# Fitting an antibody to a LuxR-type helix-turn-helix domain

The surface covered by this antibody Fv was a patch of helices and connecting loops, mixing exposed arginines and acidic residues with small nonpolar spots. It belonged to an HTH luxR-type domain-containing protein from Actinomycetota, and the sequence may represent just one domain. All structures and outcomes here were computed, and none was tested at the bench.

Target: MLERGVPHPTSSQRQQEIRKAFDALTPRQREICALISEGLINEEIANQLTVEPASVKRAVTRILATLGLRNRTQIAIGWFKAGM

Starting design: VH: EVQLQESGPSLVKPSQTLSLTCSVTGDSITSYSISWIRKFPGNKLEYMGYIAIDGATYYHPSLKSRISITRDTSKNQHYLQLSSVTTEDTATYYCANGDLEYWGEGTLVTVSA VL: DIVLTQSPATLSVTPGDSVSLSCRASQSVKDDLHWYQQKSHESPRLLIKYASELHSGIPSRFSGSGSGTDFTLSINSVETEDFGMYFCQQSFSQTPTFGGGTKLEIK

Predicted structure:
């Protein structure tokens, strides 16, 4: 029984599926996704994580490939849709 | 420039908890992501775990029941605790940044009766 | 866990020789394979990241190649300061793992 009147079960299933995709990432990759979702660019992420910008660029490319996404905007959208 | 330095006891008795500190010096920051790695006698390296800049943790599955990684952002310190140690936990322990690009000097911990 | 197998276990050379060290992964790690040097009483030093990218400050005599499961670290004209242990490390899976190491020693 839904106590909060949660809509449509398909919406909840979709959120869980998106969350599972993010849980397949490495802990570092998820950390980078969170920073992307805050609107940081690669240089800013590199500064916060104390790494070279090239390392962040590589990580974003790998994240996109693992999630099957085309660009970092889709990372941010997916992050919010997963309820993270 | 930022530097990482491990500290803690060099000798621990079996069944006790190993406790180490990683101090971040050189800059006033509270958001370092830190990995812990150990090197056993015989040169085998093992990744132990990770704490993200937002405090989220990841632990190697084989250590998950015994390991805790925490931090005190006001002191720029990160902590490793490993409970119920045995002589097989004798190793040199390192902290490093999250991408393992920069490592501390390491500290040898011997577990012996 | 992804197992990284390094060979040879020991490589004895004379300064000036060129050498290659092998790292093989039990499954594809794509290009998420990194190389470290560790000398006695020192912490590991990152040499190569992402299979082939030379880390800042590392001499150009070091290079890396490979992708997927088969990787090579090459040292062109070994210098006396190059002797020590070399480890590969993968960052592809949720649990990073290291190879068993190759000891580079003077002949």
């Amino acid at each position: 029984m839904l106590e909060r009147g949660v809509p449509h079960p398909t919406s909840s299933q979709r959120q869980q599926e998106i969350r599972k995709a993010f849980d397949a990432l490495t802990p570092r990759q998820r950390e980078i996704c969170a920073l992307i979702s805050e609107g940081l660019i690669n240089e800013e992420i590199a500064n916060q994580l104390t790494v070279e910008p090239a390392s962040v660029k590589r990580a974003v490319t790998r994240i996109l490939a693992t999630l099957g996404l085309r660009n970092r905007t889709q990372i941010a959208i997916g992050w919010f849709k997963a309820g993270m | 420039e930022v530097q990482l330095q491990e500290s803690g006891p060099s000798l621990v008795k079996p069944s006790q908890t190993l406790s180490l500190t990683c101090s971040v010096t050189g800059d006033s920051i509270t958001s370092y992501s830190i990995s812990w790695i150990r090197k056993f006698p015989g040169n085998k390296l093992e990744y132990m775990g990770y704490i993200a800049i937002d405090g989220a943790t990841y632990y190697h599955p084989s250590l998950k029941s015994r390991i805790s990684i925490t931090r005190d952002t006001s002191k720029n310190q990160h902590y490793l605790q490993l409970s119920s140690v045995t002589t097989e936990d004798t190793a040199t322990y390192y902290c490093a940044n999250g991408d393992l690009e920069y490592w501390g000097e390491g500290t040898l911990v011997t577990v012996s009766a | 866990d992804i197992v990284l197998t390094q060979s040879p276990a020991t490589l004895s050379v004379t300064p000036g020789d060129s050498v290659s060290l092998s790292c093989r992964a039990s499954q594809s790690v794509k290009d998420d394979l990194h190389w470290y040097q560790q000398k006695s009483h020192e912490s590991p030093r990152l040499l190569i990241k992402y299979a082939s990218e030379l880390h800042s400050g590392i001499p150009s005599r070091f290079s890396g190649s490979g992708s997927g499961t088969d990787f090579t670290l090459s040292i062109n004209s070994v210098e006396t300061e190059d002797f020590g242990m070399y480890f590969c490390q993968q960052s592809f899976s949720q649990t990073p793992t290291f190879g068993g190491g190759t000891k580079l020693e003077i002949k």

Numbering runs sequentially along each chain, without an antibody numbering scheme. At the start, the heavy chain lay over target Pro27, Arg28, Glu31 and Leu49 to Val51, while the light chain reached target Asp23 to Leu25, Arg58 and Arg62. Each trial was built on, and compared with, the best design so far, called the reference.

## Trial 1: Light-chain Tyr50

Editing light-chain Tyr50 to Arg was predicted to make recognition of the target deteriorate sharply. The tyrosine, in CDR-L2, had packed against target Arg58, and the variant could not be placed reliably on the target. An aromatic ring makes a good resting surface for an arginine, whereas another positive charge probably repelled it.

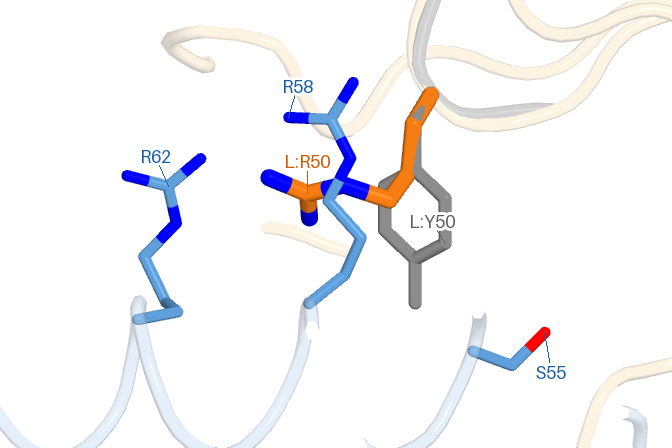
Light-chain Tyr50 to Arg, overlaid on the reference pose near target Ser55, Arg58 and Arg62, with the old side chain gray, the new one orange and target residues blue. Here and below, any dashes link polar atoms that lie close in one sampled model; a bond that most other predictions lack is treated as absent in the text.

## Trial 2: Heavy-chain Tyr50 and Asp99, light-chain Glu53

Heavy-chain Tyr50 to His and Asp99 to Thr, with light-chain Glu53 to Phe, were expected to weaken binding greatly. Heavy-chain Tyr50 had packed on target Pro27 and hydrogen-bonded to target Arg28 and Glu31. Heavy-chain Asp99 had formed a salt bridge with target Arg28, as had light-chain Glu53 with target Arg58. No dependable pose emerged. Removing the arginines' charge partners was a plausible cause, though the edits could not be separated.

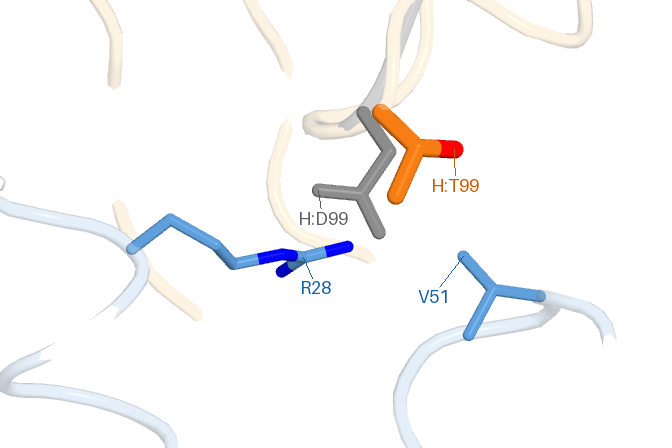
Heavy-chain Asp99 to Thr, overlaid on the reference pose near target Arg28 and Val51.

## Trial 3: Heavy-chain Ser33 and Tyr58, light-chain Ser93

For heavy-chain Ser33 to Arg and Tyr58 to His, with light-chain Ser93 to Asn, the computed verdict was strongly detrimental. Heavy-chain Ser33 had hydrogen-bonded to target Arg28, heavy-chain Tyr58 had rested on target Pro27, and light-chain Ser93 had grazed target Thr26. The variant's position was uncertain. A long cation beside target Arg28 was one suspect, on grounds of both size and charge.

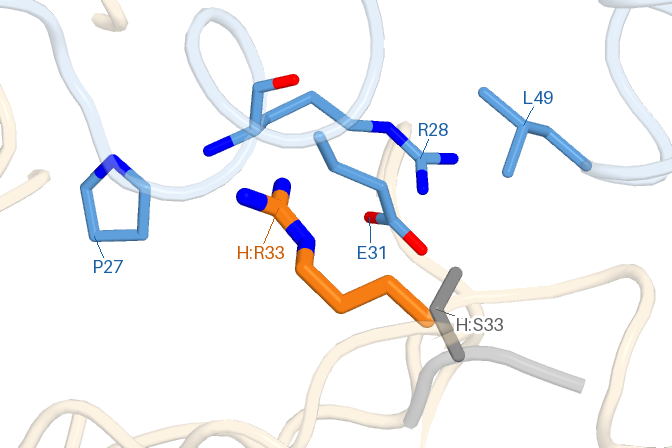
Heavy-chain Ser33 to Arg, overlaid on the reference pose near target Pro27, Arg28, Glu31 and Leu49.

## Trial 4: Heavy-chain Ile29

The model's guess was that heavy-chain Ile29 to His strengthened binding. The isoleucine, in CDR-H1, had made no consistent contact. The histidine packed against target Asn47 and Thr50 and hydrogen-bonded to the Asn47 backbone. A ring able both to pack and to hydrogen-bond seemed suited to this polar edge. The variant became the reference.

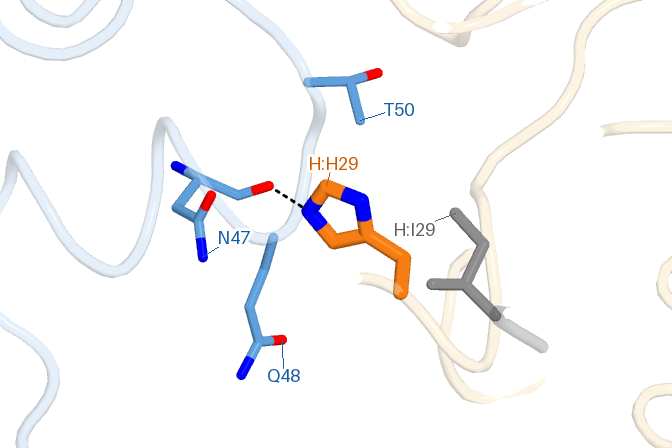
Heavy-chain Ile29 to His, with target Asn47, Gln48 and Thr50.

## Trial 5: Light-chain Asp31, Asp32 and His55

With light-chain Asp31 to Trp, Asp32 to Tyr and His55 to Asn, predicted recognition deteriorated severely. The CDR-L1 aspartates had formed salt bridges with target Arg58 and Arg62, respectively, while the histidine had only brushed target Glu52. No reliable complex was found. Exchanging both acids for bulky rings may have cost too much charge complementarity, but no single edit could be blamed.

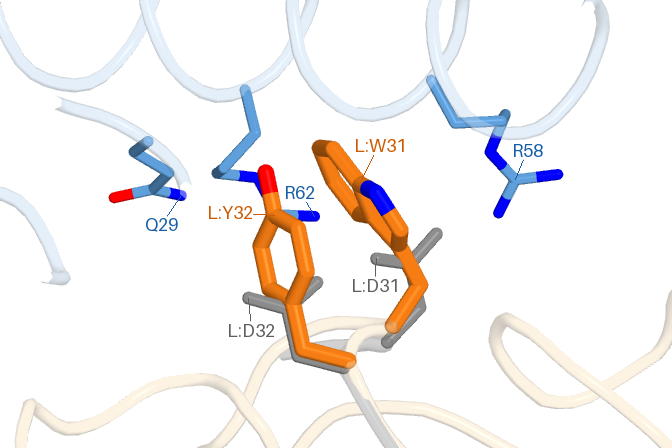
Light-chain Asp31 to Trp and Asp32 to Tyr, overlaid on the reference pose near target Gln29, Arg58 and Arg62.

## Trial 6: Heavy-chain Asp99

Heavy-chain Asp99 to Tyr was expected to weaken binding drastically. This CDR-H3 aspartate had paired with target Arg28 and packed on target Val51, and its replacement left the pose unresolved. Together with the threonine in trial 2, this suggested a need for negative charge here, although the ring's bulk may also have mattered.

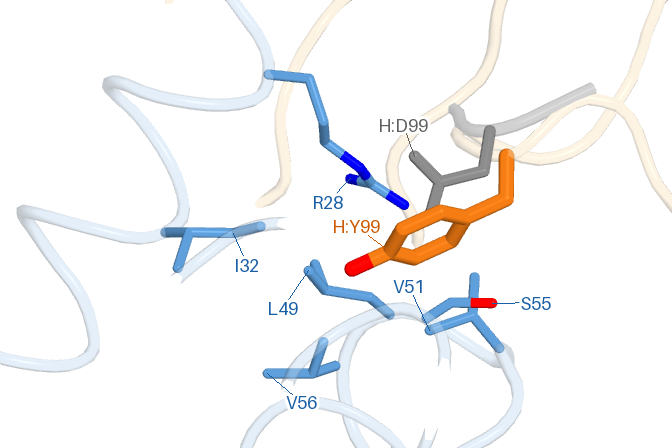
Heavy-chain Asp99 to Tyr, overlaid on the reference pose near target Arg28, Leu49 and Val51.

## Trial 7: Heavy-chain Tyr32, Tyr58 and Asn97

Heavy-chain Tyr32 to Leu, Tyr58 to His and Asn97 to Asp drew a computed verdict of detrimental. The leucine only skimmed target Thr50, where the tyrosine had packed. The aspartate lost the asparagine's hydrogen bond to that residue's backbone, perhaps because a carboxylate cannot donate one. The histidine still packed on target Pro27, and heavy-chain Ser33 gained a hydrogen bond to target Glu31. The looser hold on target Thr50 may have explained the decline.

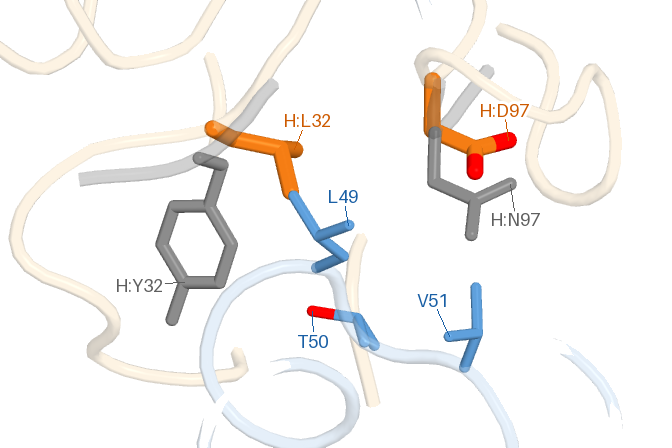
Heavy-chain Asn97 to Asp and Tyr32 to Leu, with target Leu49, Thr50 and Val51.

## Trial 8: Light-chain Asp31

The model suggested that light-chain Asp31 to Glu left binding essentially unchanged. In the reference, the aspartate had paired with target Arg58, whereas the longer glutamate paired with target Arg62. With flexible arginines close together, either acid could apparently find a partner. The reference kept its aspartate.

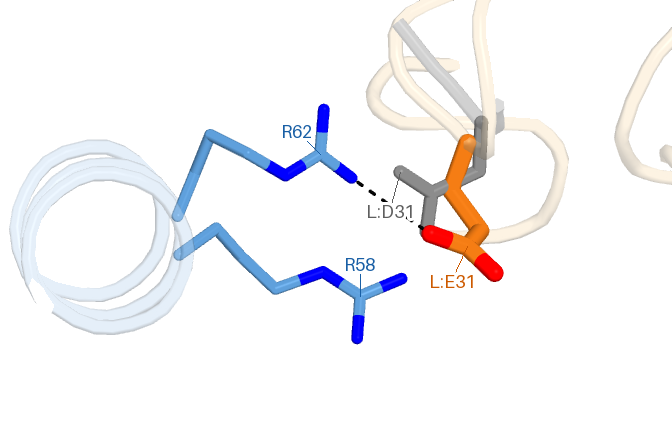
Light-chain Asp31 to Glu, with target Arg58 and Arg62.

## Trial 9: Light-chain Gln94

When light-chain Gln94 was edited to Asp, predicted recognition deteriorated. The CDR-L3 glutamine had hydrogen-bonded to the backbone of target Asp23, Ala24 and Leu25. The aspartate instead packed on target Pro27, while light-chain His55 gained packing on target Glu52. A negative charge probably sat poorly near backbone carbonyls and the acidic target Asp23.

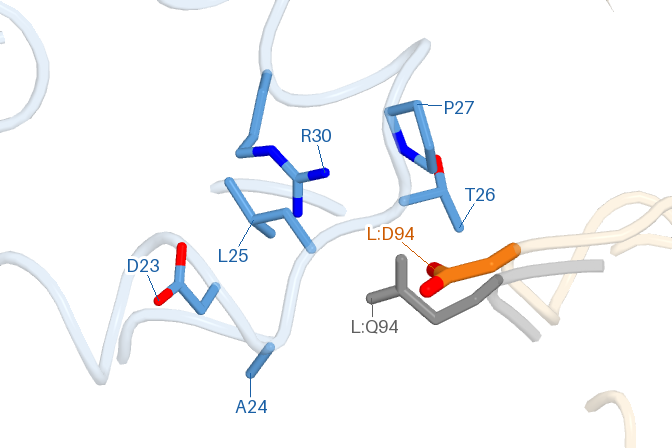
Light-chain Gln94 to Asp, with target Asp23 through Pro27 and Arg30.

## Trial 10: Heavy-chain Ile53

Heavy-chain Ile53 to Thr was expected to weaken binding. Both versions of this CDR-H2 residue made a backbone hydrogen bond with target Glu31. Threonine added another hydrogen bond to that glutamate but lost the packing on target Gln48 and Leu49. Nonpolar coverage seemed to be worth more here than the added polar contact.

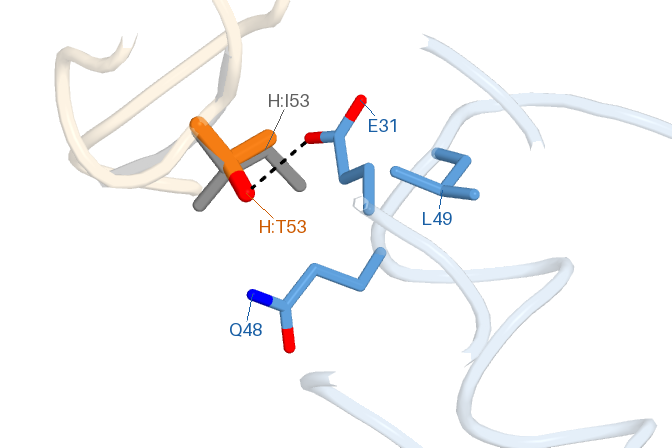
Heavy-chain Ile53 to Thr, with target Glu31, Gln48 and Leu49.

## Trial 11: Light-chain Tyr50

The computed verdict on light-chain Tyr50 to Glu was detrimental. The glutamate still packed on target Arg58 and added a salt bridge to it, while light-chain Lys30 lost its packing on target Arg62. Since both a positive and a negative replacement had fared worse, the broad aromatic face probably mattered in its own right.

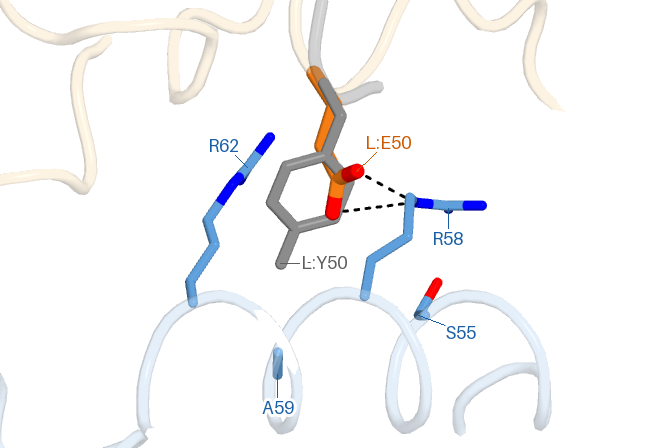
Light-chain Tyr50 to Glu, with target Ser55, Arg58, Ala59 and Arg62.

## Trial 12: Heavy-chain Asp54, light-chain Ser91 and Gln94

By the model's estimate, heavy-chain Asp54 to Thr, with light-chain Ser91 to Asp and Gln94 to Ala, strengthened binding greatly. The threonine lightly touched target Leu35 and Glu38, where the aspartate had made no stable contact. Light-chain position 91 grazed target Thr26 before and after. The alanine traded the glutamine's backbone hydrogen bonds for packing on target Ala24.

Elsewhere, heavy-chain His29 lost its hydrogen bond to target Asn47, and heavy-chain Val2 and Asp99 stopped packing on target Thr50 and Val51, respectively. These contacts did not explain so large a gain, though removing an acid near target Glu38 may have helped. All three edits entered the reference.

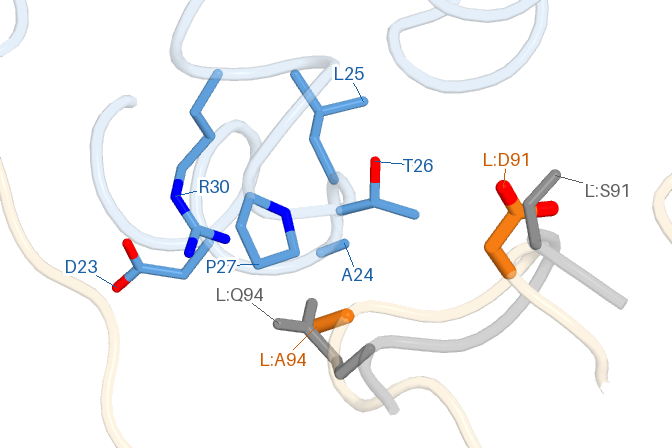
Light-chain Gln94 to Ala and Ser91 to Asp, with target Asp23 through Pro27 and Arg30.

## Trial 13: Heavy-chain Tyr32 and Glu101, light-chain Pro96

With heavy-chain Tyr32 to His and Glu101 to Asp, plus light-chain Pro96 to Leu, recognition was predicted to improve. Neither heavy-chain position held a lasting contact in the reference or the variant. The leucine packed on target Thr26, whereas the proline had just brushed target Pro27. Its longer nonpolar side chain may have filled a gap, though its contribution was not isolated. All three edits were carried forward.

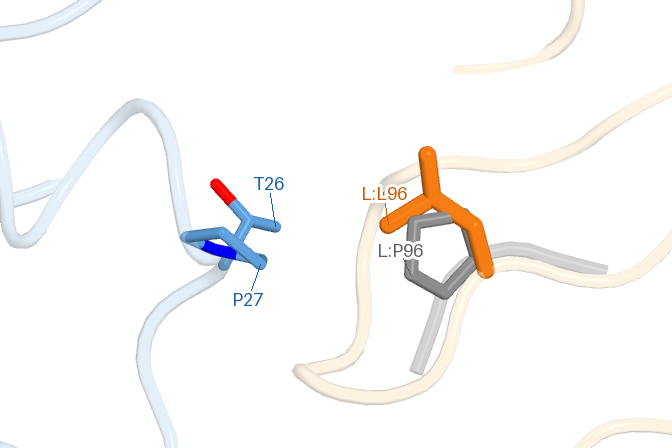
Light-chain Pro96 to Leu, with target Thr26 and Pro27.

## Trial 14: Light-chain Lys30, Asp91 and Leu96

Light-chain Lys30 to Arg, Asp91 to Ser and Leu96 to Phe were expected to weaken binding substantially. The lysine had packed on target Arg62 despite their like charges. The aspartate had grazed target Thr26 and the leucine had packed on it. The variant had no trustworthy pose, so crowding by the larger side chains and loss of the acid both remained possible causes.

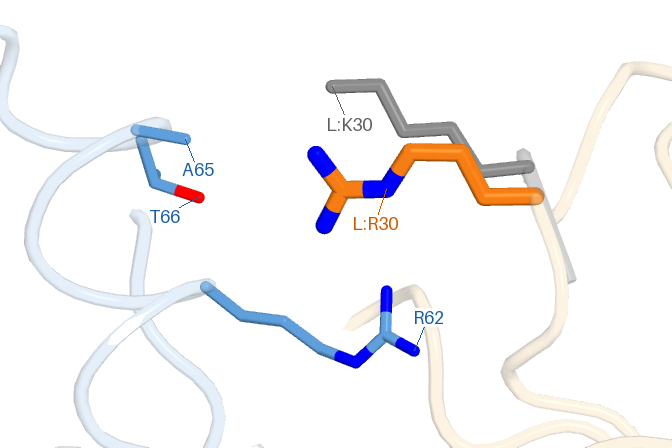
Light-chain Lys30 to Arg, with target Arg62, Ala65 and Thr66.

## Trial 15: Light-chain Asp32

For light-chain Asp32 to Trp, the computed verdict was inconsequential. The salt bridge to target Arg62 gave way to packing on target Arg58 and Arg62. Light-chain Lys30 lost its packing on that same Arg62, and light-chain Asp31 lost its salt bridge to it. The broad indole apparently compensated, so an aromatic ring here need not have caused the trouble in trial 5. The edit was not retained.

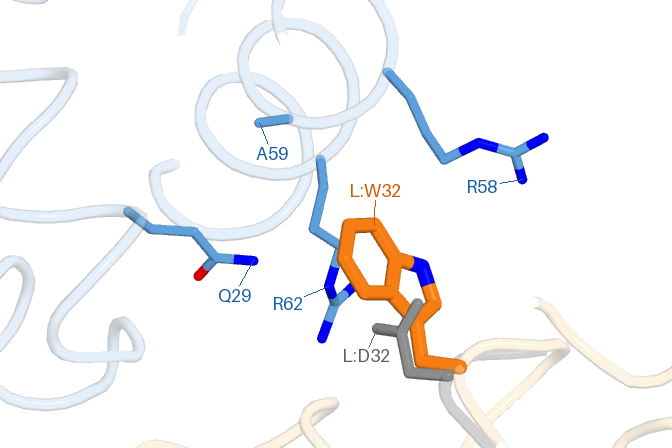
Light-chain Asp32 to Trp, with target Gln29, Arg58, Ala59 and Arg62.

## Trial 16: Heavy-chain Ile53, Tyr58 and Gly98

The model's guess was that heavy-chain Ile53 to Thr, Tyr58 to Leu and Gly98 to Tyr greatly weakened binding. The isoleucine had covered target Leu35, Gln48 and Leu49, the original tyrosine had packed on target Pro27, and the glycine had lain just against target Arg28. The pose became unreliable. The threonine had already been unfavorable alone, and a ring in place of glycine may have added crowding.

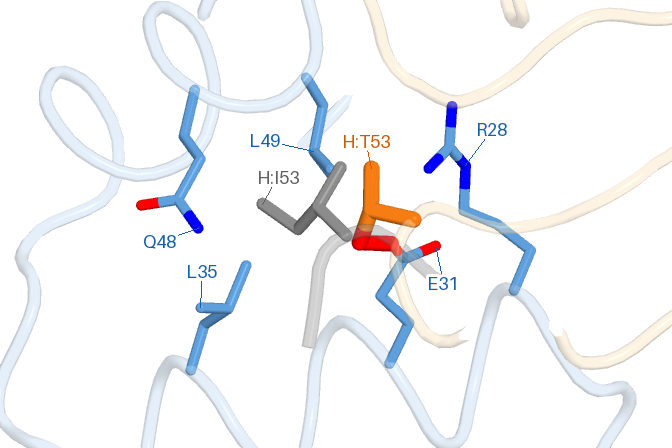
Heavy-chain Ile53 to Thr, with target Arg28, Glu31, Leu35, Gln48 and Leu49.

## Trial 17: Heavy-chain Asp27 and Ser33, light-chain Asp31

After heavy-chain Asp27 to Ser and Ser33 to Ile, with light-chain Asp31 to Tyr, predicted recognition deteriorated steeply. Heavy-chain Asp27 had only skimmed target Thr50, but heavy-chain Ser33 had hydrogen-bonded to target Arg28 and Glu31, and light-chain Asp31 had paired with target Arg62. The model could not settle on a pose. Losing the hydroxyl or the salt bridge could have been responsible, echoing trials 3 and 5.

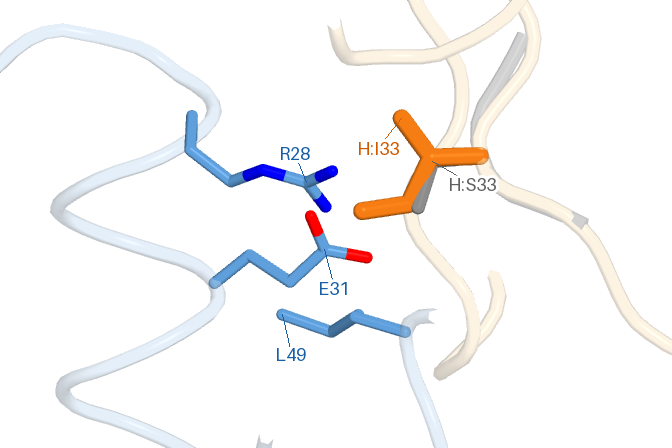
Heavy-chain Ser33 to Ile, overlaid on the reference pose near target Arg28, Glu31 and Leu49.

## Trial 18: Heavy-chain Ser31, light-chain Lys30 and Phe92

Heavy-chain Ser31 to Tyr, with light-chain Lys30 to Tyr and Phe92 to Trp, was expected to weaken binding greatly. The heavy-chain edit lost a faint contact with target Gln48. Light-chain Tyr30 packed on target Arg62 without the lysine's like charge, and light-chain Trp92 packed there too, where the phenylalanine had only grazed it. These plausible-looking contacts did not account for the decline.

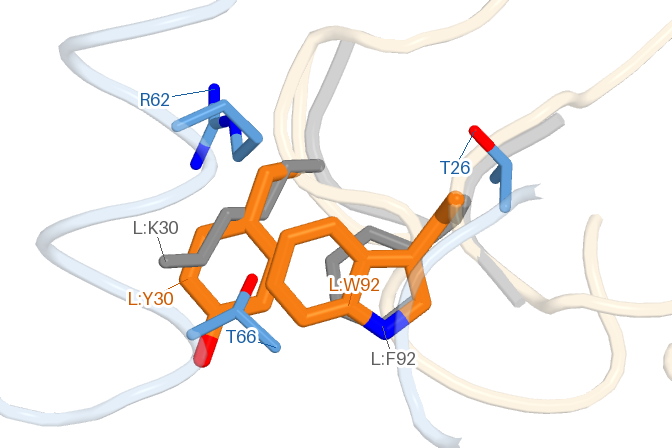
Light-chain Phe92 to Trp and Lys30 to Tyr, with target Thr26, Arg62 and Thr66.

## The overall best design

The design from trial 13 was the best, with a confidently modelled interface and much better predicted binding than the start. It carried heavy-chain His29, His32, Thr54 and Asp101, and light-chain Asp91, Ala94 and Leu96.

Final design: VH: EVQLQESGPSLVKPSQTLSLTCSVTGDSHTSHSISWIRKFPGNKLEYMGYIAITGATYYHPSLKSRISITRDTSKNQHYLQLSSVTTEDTATYYCANGDLDYWGEGTLVTVSA VL: DIVLTQSPATLSVTPGDSVSLSCRASQSVKDDLHWYQQKSHESPRLLIKYASELHSGIPSRFSGSGSGTDFTLSINSVETEDFGMYFCQQDFSATLTFGGGTKLEIK

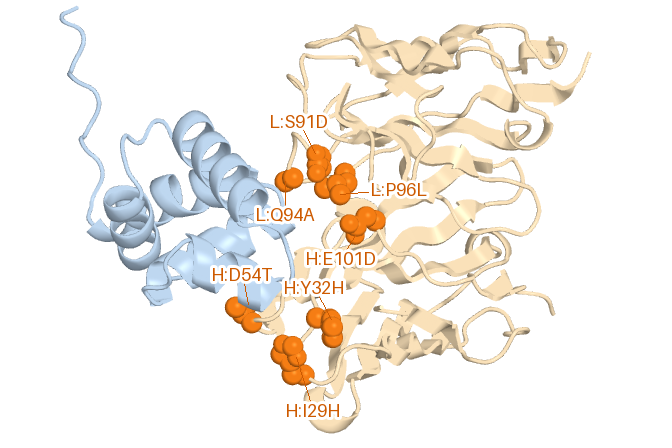
The whole final complex, with the target pale blue, the binder pale orange and side chains that differ from the start as orange spheres.

## What this target wants from a binder

The predictions favored a close-fitting polar network around target Arg28 and Glu31: an acid at heavy-chain 99, a small hydroxyl at heavy-chain 33 and tyrosine at heavy-chain 50. Only the acid was tested alone. Beside this network, they favored hydrophobic heavy-chain Ile53 over target Leu35 and Leu49, and retained a ring at heavy-chain 58 over target Pro27.

At target Arg58 and Arg62, they favored aromatic light-chain Tyr50 among acids at light-chain 31, 32 and 53, while tolerating glutamate at 31 or tryptophan at 32. Small, nonpolar light-chain Ala94 and aliphatic Leu96 covered target Ala24 and Thr26, though both arrived with other edits.

The predictions disfavored new positive charge facing the target's arginines, an acid at light-chain 94, and bulky replacements for the small residues around target Arg28. They also disfavored giving up the packing of heavy-chain Ile53 or the ring of light-chain Tyr50 for an extra hydrogen bond or salt bridge.